The target was a fibroblast growth factor from Percomorphaceae, with the sequence: MADAEMTAELGQSADGGPPLLDYRRPTRLYCRNGGHHLQIPPDGTVRGERDERDAHIVLKLKAVDRGVVIIQGTESQRYLAMNDEGRLYSSPAVTDECFFLENLEENFYNTYRAQKYQDNNWFVGLKKNGKPKLGPRTHIGQKAVFFLPRQLEDKSD

The starting design was a 64-residue minibinder, with the sequence: GLVELIKRFVAAPDSEVMDVYRLIQGEMVAFPGERVTDQAEEAVIKADNAESLKEEYRKVLALQ

Backbone model:
Amino acid sequence: MADAEMTAELGQSADGGPPLLDYRRPTRLYCRNGGHHLQIPPDGTVRGERDERDAHIVLKLKAVDRGVVIIQGTESQRYLAMNDEGRLYSSPAVTDECFFLENLEENFYNTYRAQKYQDNNWFVGLKKNGKPKLGPRTHIGQKAVFFLPRQLEDKSD
Amino acid sequence: GLVELIKRFVAAPDSEVMDVYRLIQGEMVAFPGERVTDQAEEAVIKADNAESLKEEYRKVLALQ
């Protein structure tokens, strides 16, 4: 398939419906379990944060393929990643562990699954206390894996 | 606008609610900080499924 056709489709959801997000806007990802936002601080960790004023919960999502995103902390400039044990971390550069399948679920929240480990069906998840959930301990029935994108007006210009 | 889309969601059959929701999400992003936008976001936070989201959206509409 030509790159131009794939580029034209990047704004569409995996099922071909209307786009899920305006990827140009900064976004916070509100986790249904415990009410934390996904946080990507500069120390390489990933966790949940309830303080909505925190700078490290402001993220940039970029569609890189149909239904596939990378997730970058705008302040830390680090990319959300999942390793081969299912542990969340952040990387200073985009690697093949930084790609996530984004899906809008029937409860109107999004889920994010590690593309590299797609056969394992490992989700991004936060425990109720805000600590990251290990991928093997995740499944679609858990509040821990549901994120509501709360987009912000883009003021980068 | 957003109120009209919320009305549309409440009236929609279950097979169409996801498509209408994606339009609602786009409007919420376009108009951050407005009262109805905040109310619509809180409705999603509280809901568990299409029926409960319709119930929450009906509450939002009653405030308009």

The site comprised strand residues of the target, among them Y30, L104, F108, Y109, L148 and R150, and loops bearing D15, L20, L21 and R32. The binder met it mainly through helices 2 and 3, with further contacts from helices 1 and 4 and one loop. All structures and outcomes described here are predictions of a structural model and have not been verified by experiment.

## Design 1: L53Y

L53Y, in helix 4, was predicted to impair binding severely relative to the starting design. Tyrosine kept the leucine's contact with target F108 and added a hydrogen bond to the backbone of target N107. However, binder A50 left F108, and binder E41 lost its salt bridge with target R150, suggesting that the larger ring disturbed the surrounding fit.

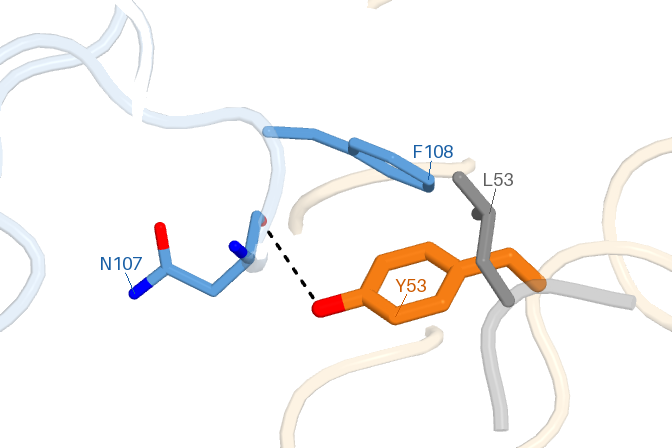
L53Y beside N107 and F108, with the old side chain in gray, the new one in orange and target residues in blue. Here and below, any dashes link polar atoms that lie close in one sampled model; the text counts only contacts that most of the models share.

## Design 2: I45L+A50Y

I45L+A50Y came out behind the starting design in the prediction. In helix 3, L45 still touched target Y30 and reached L148, but this position's backbone hydrogen bond to target Y109 disappeared. In helix 4, Y50 lay against target F108 as alanine had. The cost could not be assigned to either substitution alone.

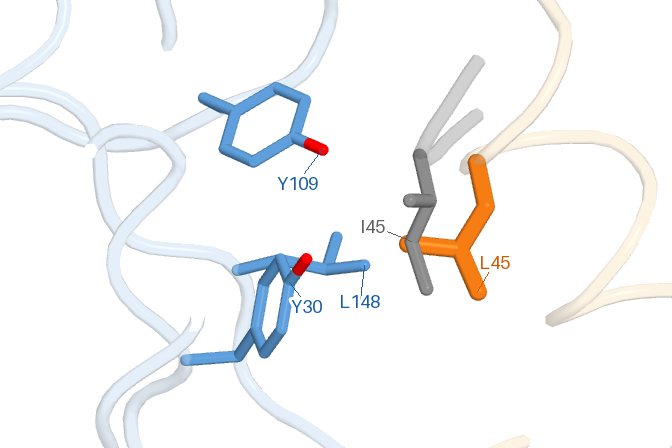
I45L with target Y30, Y109 and L148.

## Design 3: A47W+N49M

The calculation strongly disfavored A47W+N49M. Both positions lay in the loop before helix 4, where the A47 backbone had bonded to target R32 and N49 had only grazed target F108. The variant could not be placed reliably on the target, perhaps because the loop had little room for larger hydrophobic groups.

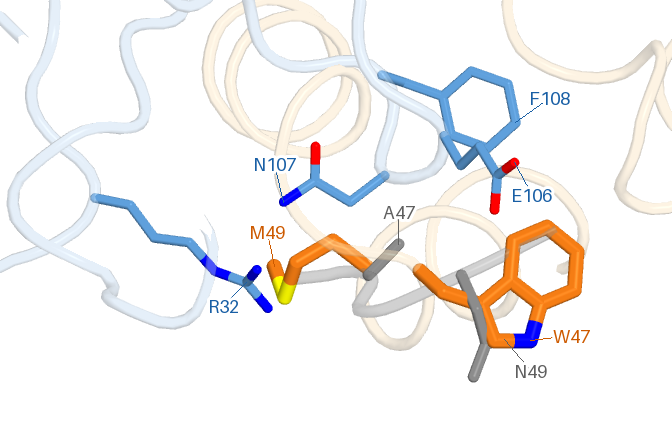
A47W+N49M laid onto the earlier pose, near target R32, E106, N107 and F108.

## Design 4: R22I

R22I, in helix 2, was predicted to destabilize the complex greatly. Arginine had formed a salt bridge with target D15 and a hydrogen bond with S13, while resting against P18, L20 and L104. Isoleucine can supply neither polar interaction, which may explain why no convincing binding mode emerged.

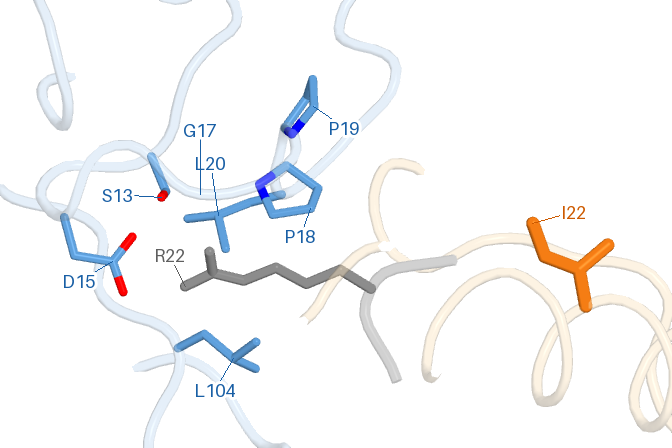
R22I overlaid on the earlier pose, with target S13, D15, P18, L20 and L104.

## Design 5: N49W

N49W came out far behind in the prediction, with no dependable placement on the target. The asparagine's marginal contact with target F108 did not explain so large an effect. Asparagine readily adopts backbone conformations that are costly for most residues, so it may have shaped the binder's loop.

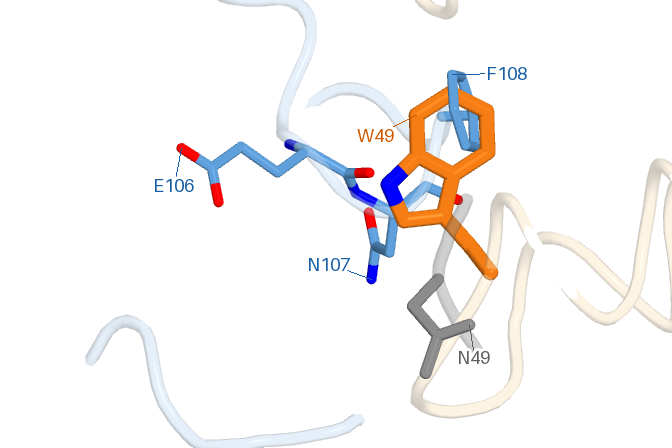
N49W superimposed on the earlier pose, beside target E106, N107 and F108.

## Design 6: D48E+L53E

D48E+L53E was heavily disfavored by the calculation, and its position on the target was uncertain. Binder D48 had paired with target R32, and binder L53 had covered part of target F108. Lengthening the first acid could have spoiled the salt bridge, while a charge beside the aromatic ring could have been costly to bury.

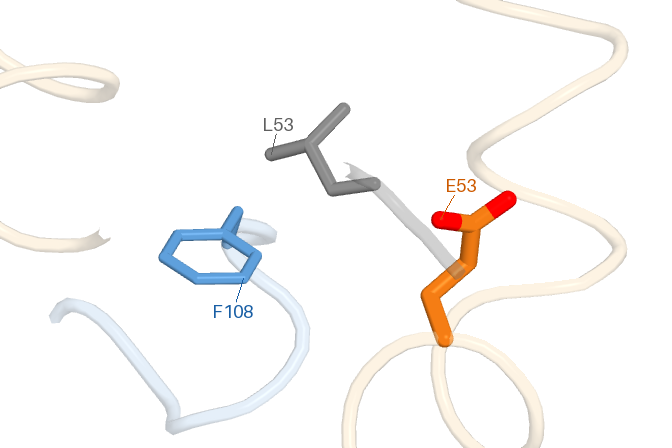
L53E laid onto the earlier pose, next to target F108.

## Design 7: Q25R

Q25R, in helix 2, was predicted to improve binding and became the current lead. Glutamine had rested on target L21, whereas arginine donated a hydrogen bond to the backbone of target L20, plausibly owing to its longer reach. Binder V29 and I45 gained contacts with target D22 and R150, respectively, although binder A47 lost its bond to target R32.

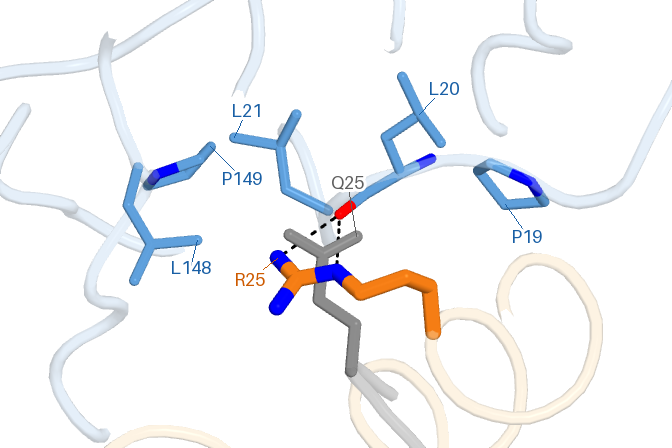
Q25R among target P19, L20, L21, L148 and P149.

## Design 8: L23M+V44Y

Added to the current lead, L23M+V44Y was predicted to impair binding sharply. Binder L23 had made no lasting target contact, while V44, in helix 3, had sat against target L148. No reliable complex was obtained. Crowding by the tyrosine was a plausible cause, though it was not tested separately.

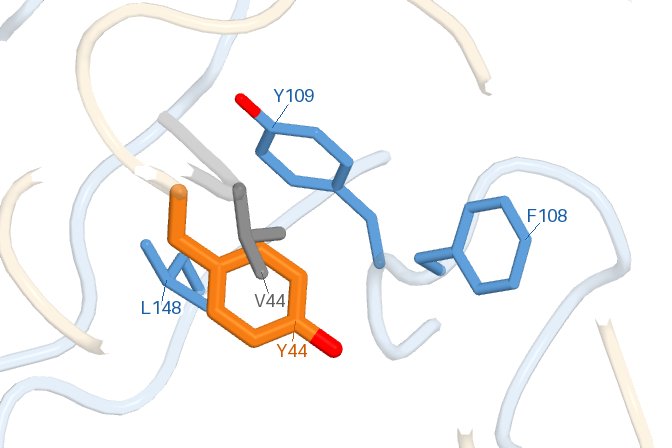
V44Y with target F108, Y109 and L148.

## Design 9: F9L+R25Q

F9L+R25Q fell far behind the current lead in the prediction. The restored glutamine returned to target L21, giving up the backbone bond to L20. In helix 1, leucine failed to maintain the phenylalanine's contact with target F108. The setback exceeded the earlier gain from Q25R, suggesting that this aromatic pairing also mattered.

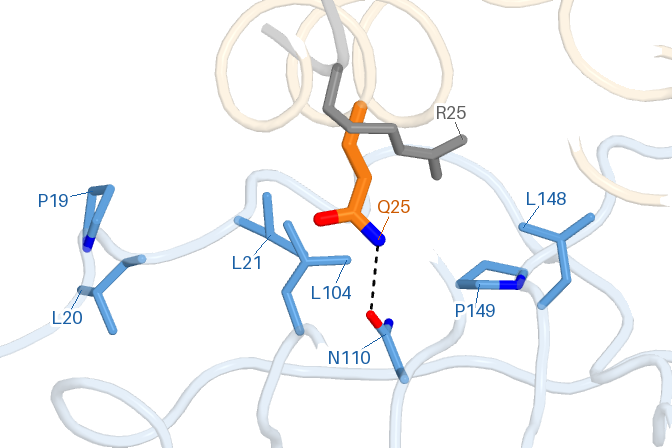
R25Q near target L20, L21, N110 and P149.

## Design 10: L23E

L23E left predicted binding essentially unchanged and was not carried forward. Neither leucine nor glutamate at this helix 2 position engaged the target consistently, which probably explains why a new charge was tolerated.

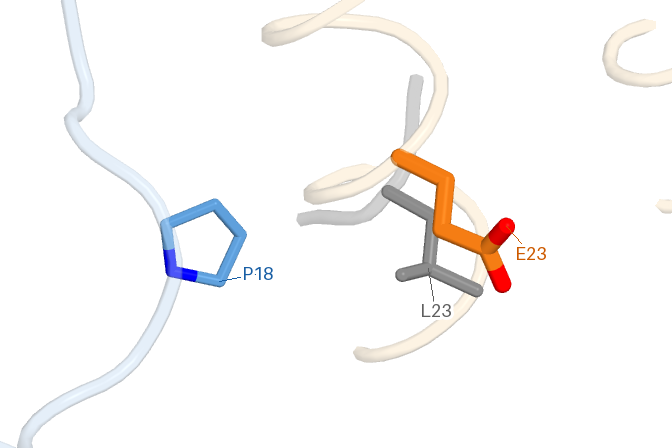
L23E with target P18.

## Design 11: Y21E

Y21E was predicted to destabilize the complex severely. This helix 2 tyrosine had lain against target L104 and F108 and hydrogen-bonded to the F108 backbone. The variant found no well-defined binding mode, presumably because glutamate removed the ring and brought a charge to a hydrophobic patch.

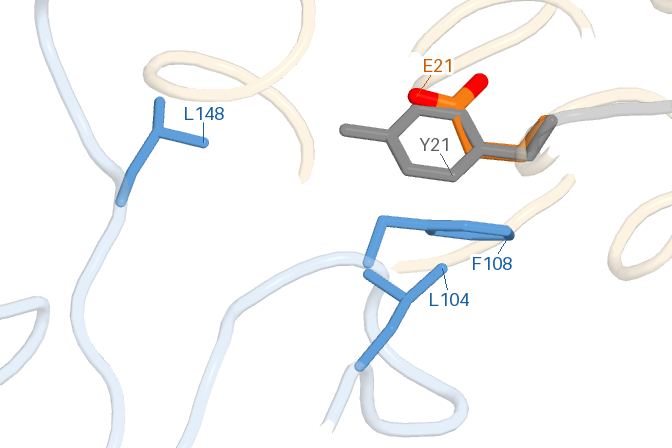
Y21E with target L104, F108 and L148.

## Design 12: A50V+L53I

The calculation disfavored A50V+L53I. Both helix 4 positions still touched target F108, so the contacts offered no clear explanation. Valine and isoleucine branch close to the backbone and may have suited the helix less well than alanine and leucine.

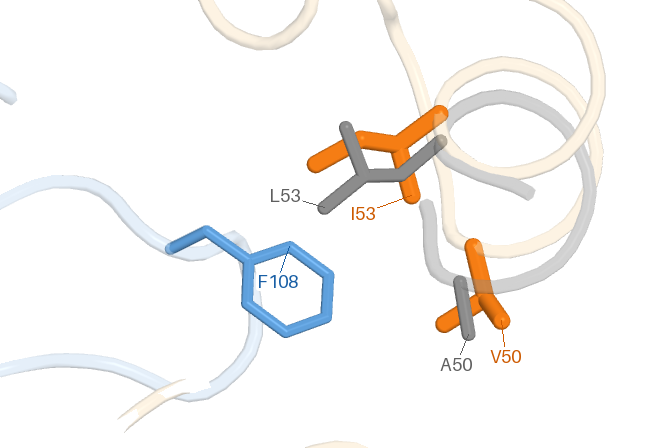
A50V+L53I beside target F108.

## Design 13: V29S+G33V

V29S+G33V came out ahead in the prediction, and both substitutions joined Q25R in the current lead. In helix 2, V29 had leaned on target L21 and D22, whereas S29 made a backbone hydrogen bond to the target's R25. In the following loop, valine settled against target E153 and D154, where glycine had scarcely reached E153. Either a more polar residue at this charged edge or the added loop contact could have helped.

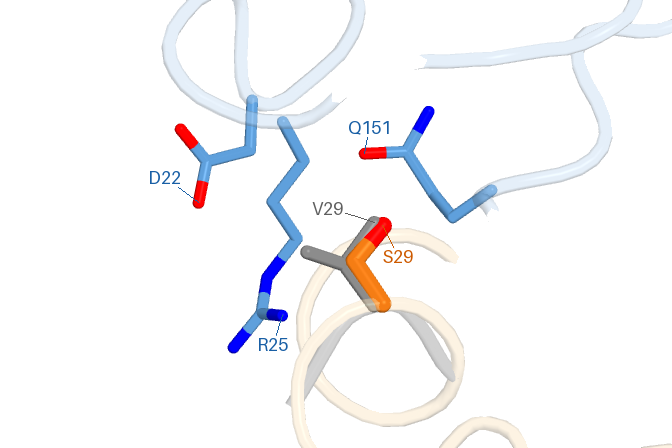
V29S with target D22, R25 and Q151, the old binder laid onto the new pose.

## Design 14: N49F

N49F was strongly disfavored by the calculation. The asparagine had again only brushed target F108, yet the variant could not be positioned with confidence. Together with N49W, this suggested that the binder's loop needed asparagine or could not accommodate an aromatic ring here.

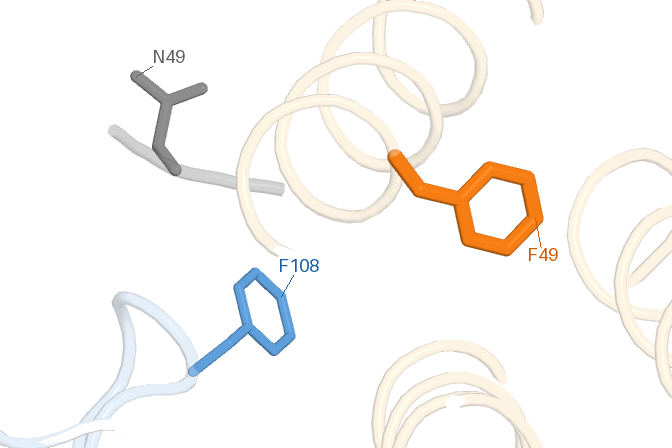
N49F overlaid on the earlier pose, beside target F108.

## Design 15: Y21M+R22V

Y21M+R22V was predicted to impair binding greatly. Methionine retained contact with target F108 but lost the tyrosine's bond to that residue's backbone and its contact with target L104. Valine hardly reached L104 and lacked the hydrogen bond that arginine had made, in this lead, to the backbone of target P18. New bonds from binder R25 to target F108 and N110 apparently did not compensate.

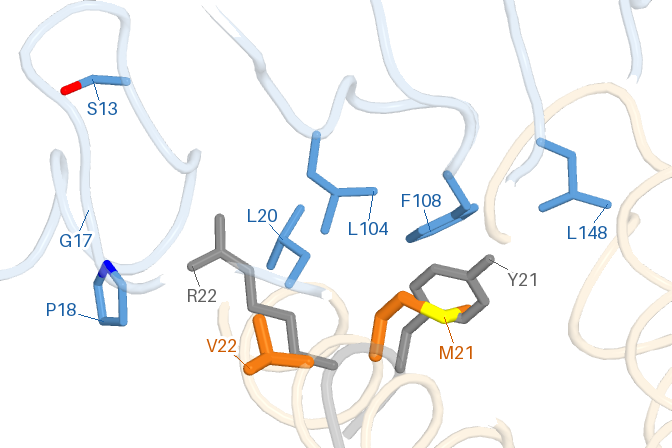
Y21M+R22V with target S13, P18, L104 and F108.

## Design 16: D19S+E34A

D19S+E34A was predicted to stabilize the complex, and the pair entered the current lead. Neither position, in helix 2 and the following loop respectively, held a steady target contact before or after. Binder P32 gained contact with target Q151, while binder I45 lost its backbone bond to target Y109. These changes did not clearly explain the gain, but removing two acids may have eased repulsion from the target's acidic loops.

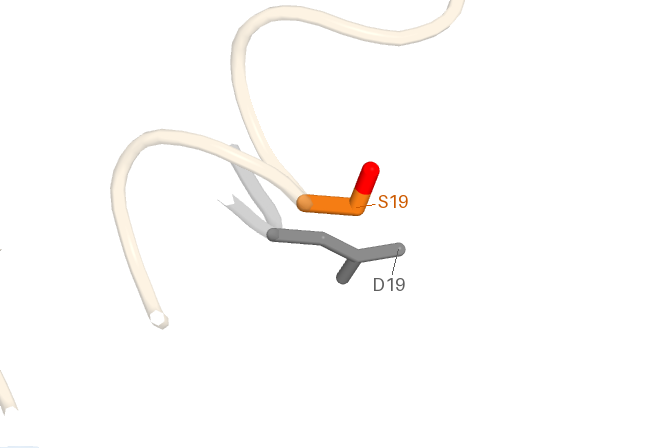
D19S, with no target residue close enough to be drawn.

## Design 17: R22E+A50G

The prediction put R22E+A50G far behind the current lead, without a trustworthy bound arrangement. Glutamate reversed the charge that had paired with target D15, while glycine removed the methyl group touching target F108 and may have loosened helix 4. Repulsion at position 22 would fit the R22I result, although either substitution could have contributed.

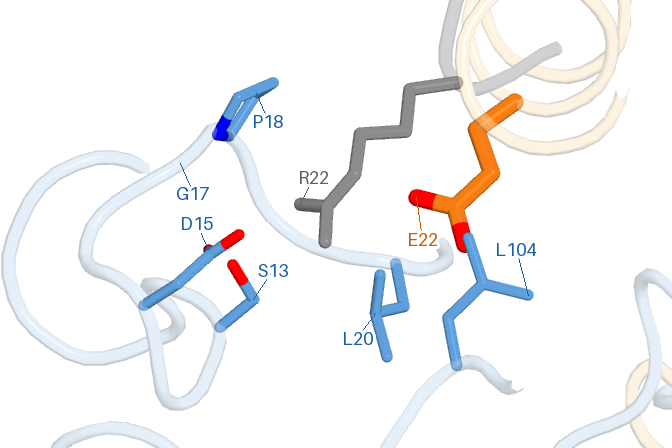
R22E laid onto the earlier pose, near target S13, D15 and L104.

## Design 18: L53I

L53I alone was predicted to impair binding severely, leaving the binder's placement unresolved. Leucine had packed against target F108, and its isomer is similarly hydrophobic, so shape appeared to matter. The penalty exceeded that of A50V+L53I, but the two were made from different leads and did not establish compensation by A50V.

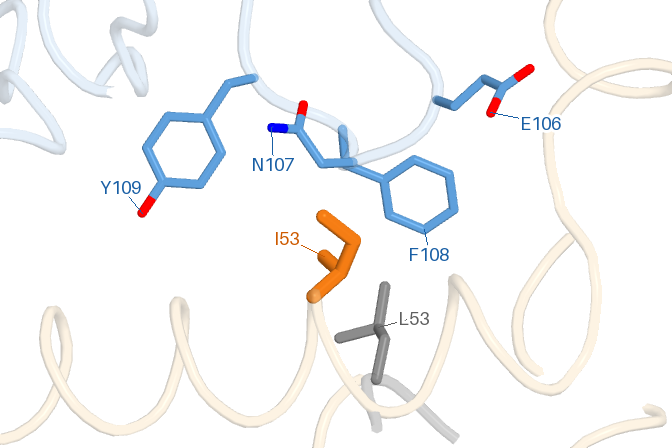
L53I with target E106, N107, F108 and Y109.

## Design 19: S29E+D48E

The calculation heavily disfavored S29E+D48E. Binder S29 had by then formed hydrogen bonds with target D22, R25 and Q151, whereas glutamate merely rested on Q151. At binder position 48, the longer acid lost the salt bridge with target R32 despite keeping its charge. Binder P32 also withdrew from target Q151 and L152. The share of each substitution remained unknown.

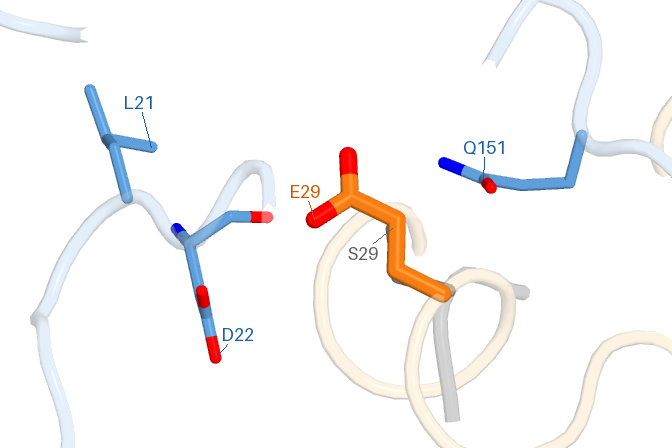
S29E with target L21, D22 and Q151.

## The resulting binder

Design 16, carrying D19S+Q25R+V29S+G33V+E34A, was the best overall. It came out far ahead of the starting design in the prediction, with a confidently modelled interface.

Its sequence was: GLVELIKRFVAAPDSEVMSVYRLIRGEMSAFPVARVTDQAEEAVIKADNAESLKEEYRKVLALQ

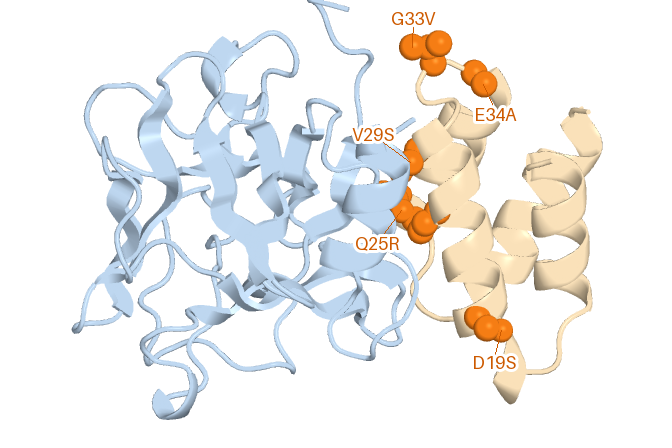
The final complex, with the target in pale blue, the binder in pale orange and side chains that differ from the start as orange spheres.

The predictions favored a closely fitted hydrophobic surface around target F108, formed by binder F9, M18, Y21, A50 and L53, with tyrosine preferred at 21 and leucine at 53. Beside it, the aliphatic V44 and I45 covered target L148, and I45 also met target Y30. Salt bridges flanked this core, joining binder R22, E41 and D48 to target D15, R150 and R32, respectively. M18 and E41 were never varied, so their roles rested on modelled contacts alone.

Predicted gains came at the periphery of the binder's interface: arginine at 25, bonding to the target backbone (at P149 in the final model), serine at 29 together with valine at 33, and the joint removal of acids at 19 and 34. The calculations argued against replacing Y21, R22 or L53 and against aromatic residues at 49. On the weaker evidence of paired substitutions, they also disfavored losing the ring at 9, adding bulk at 44, and placing glutamate at 29 or 48.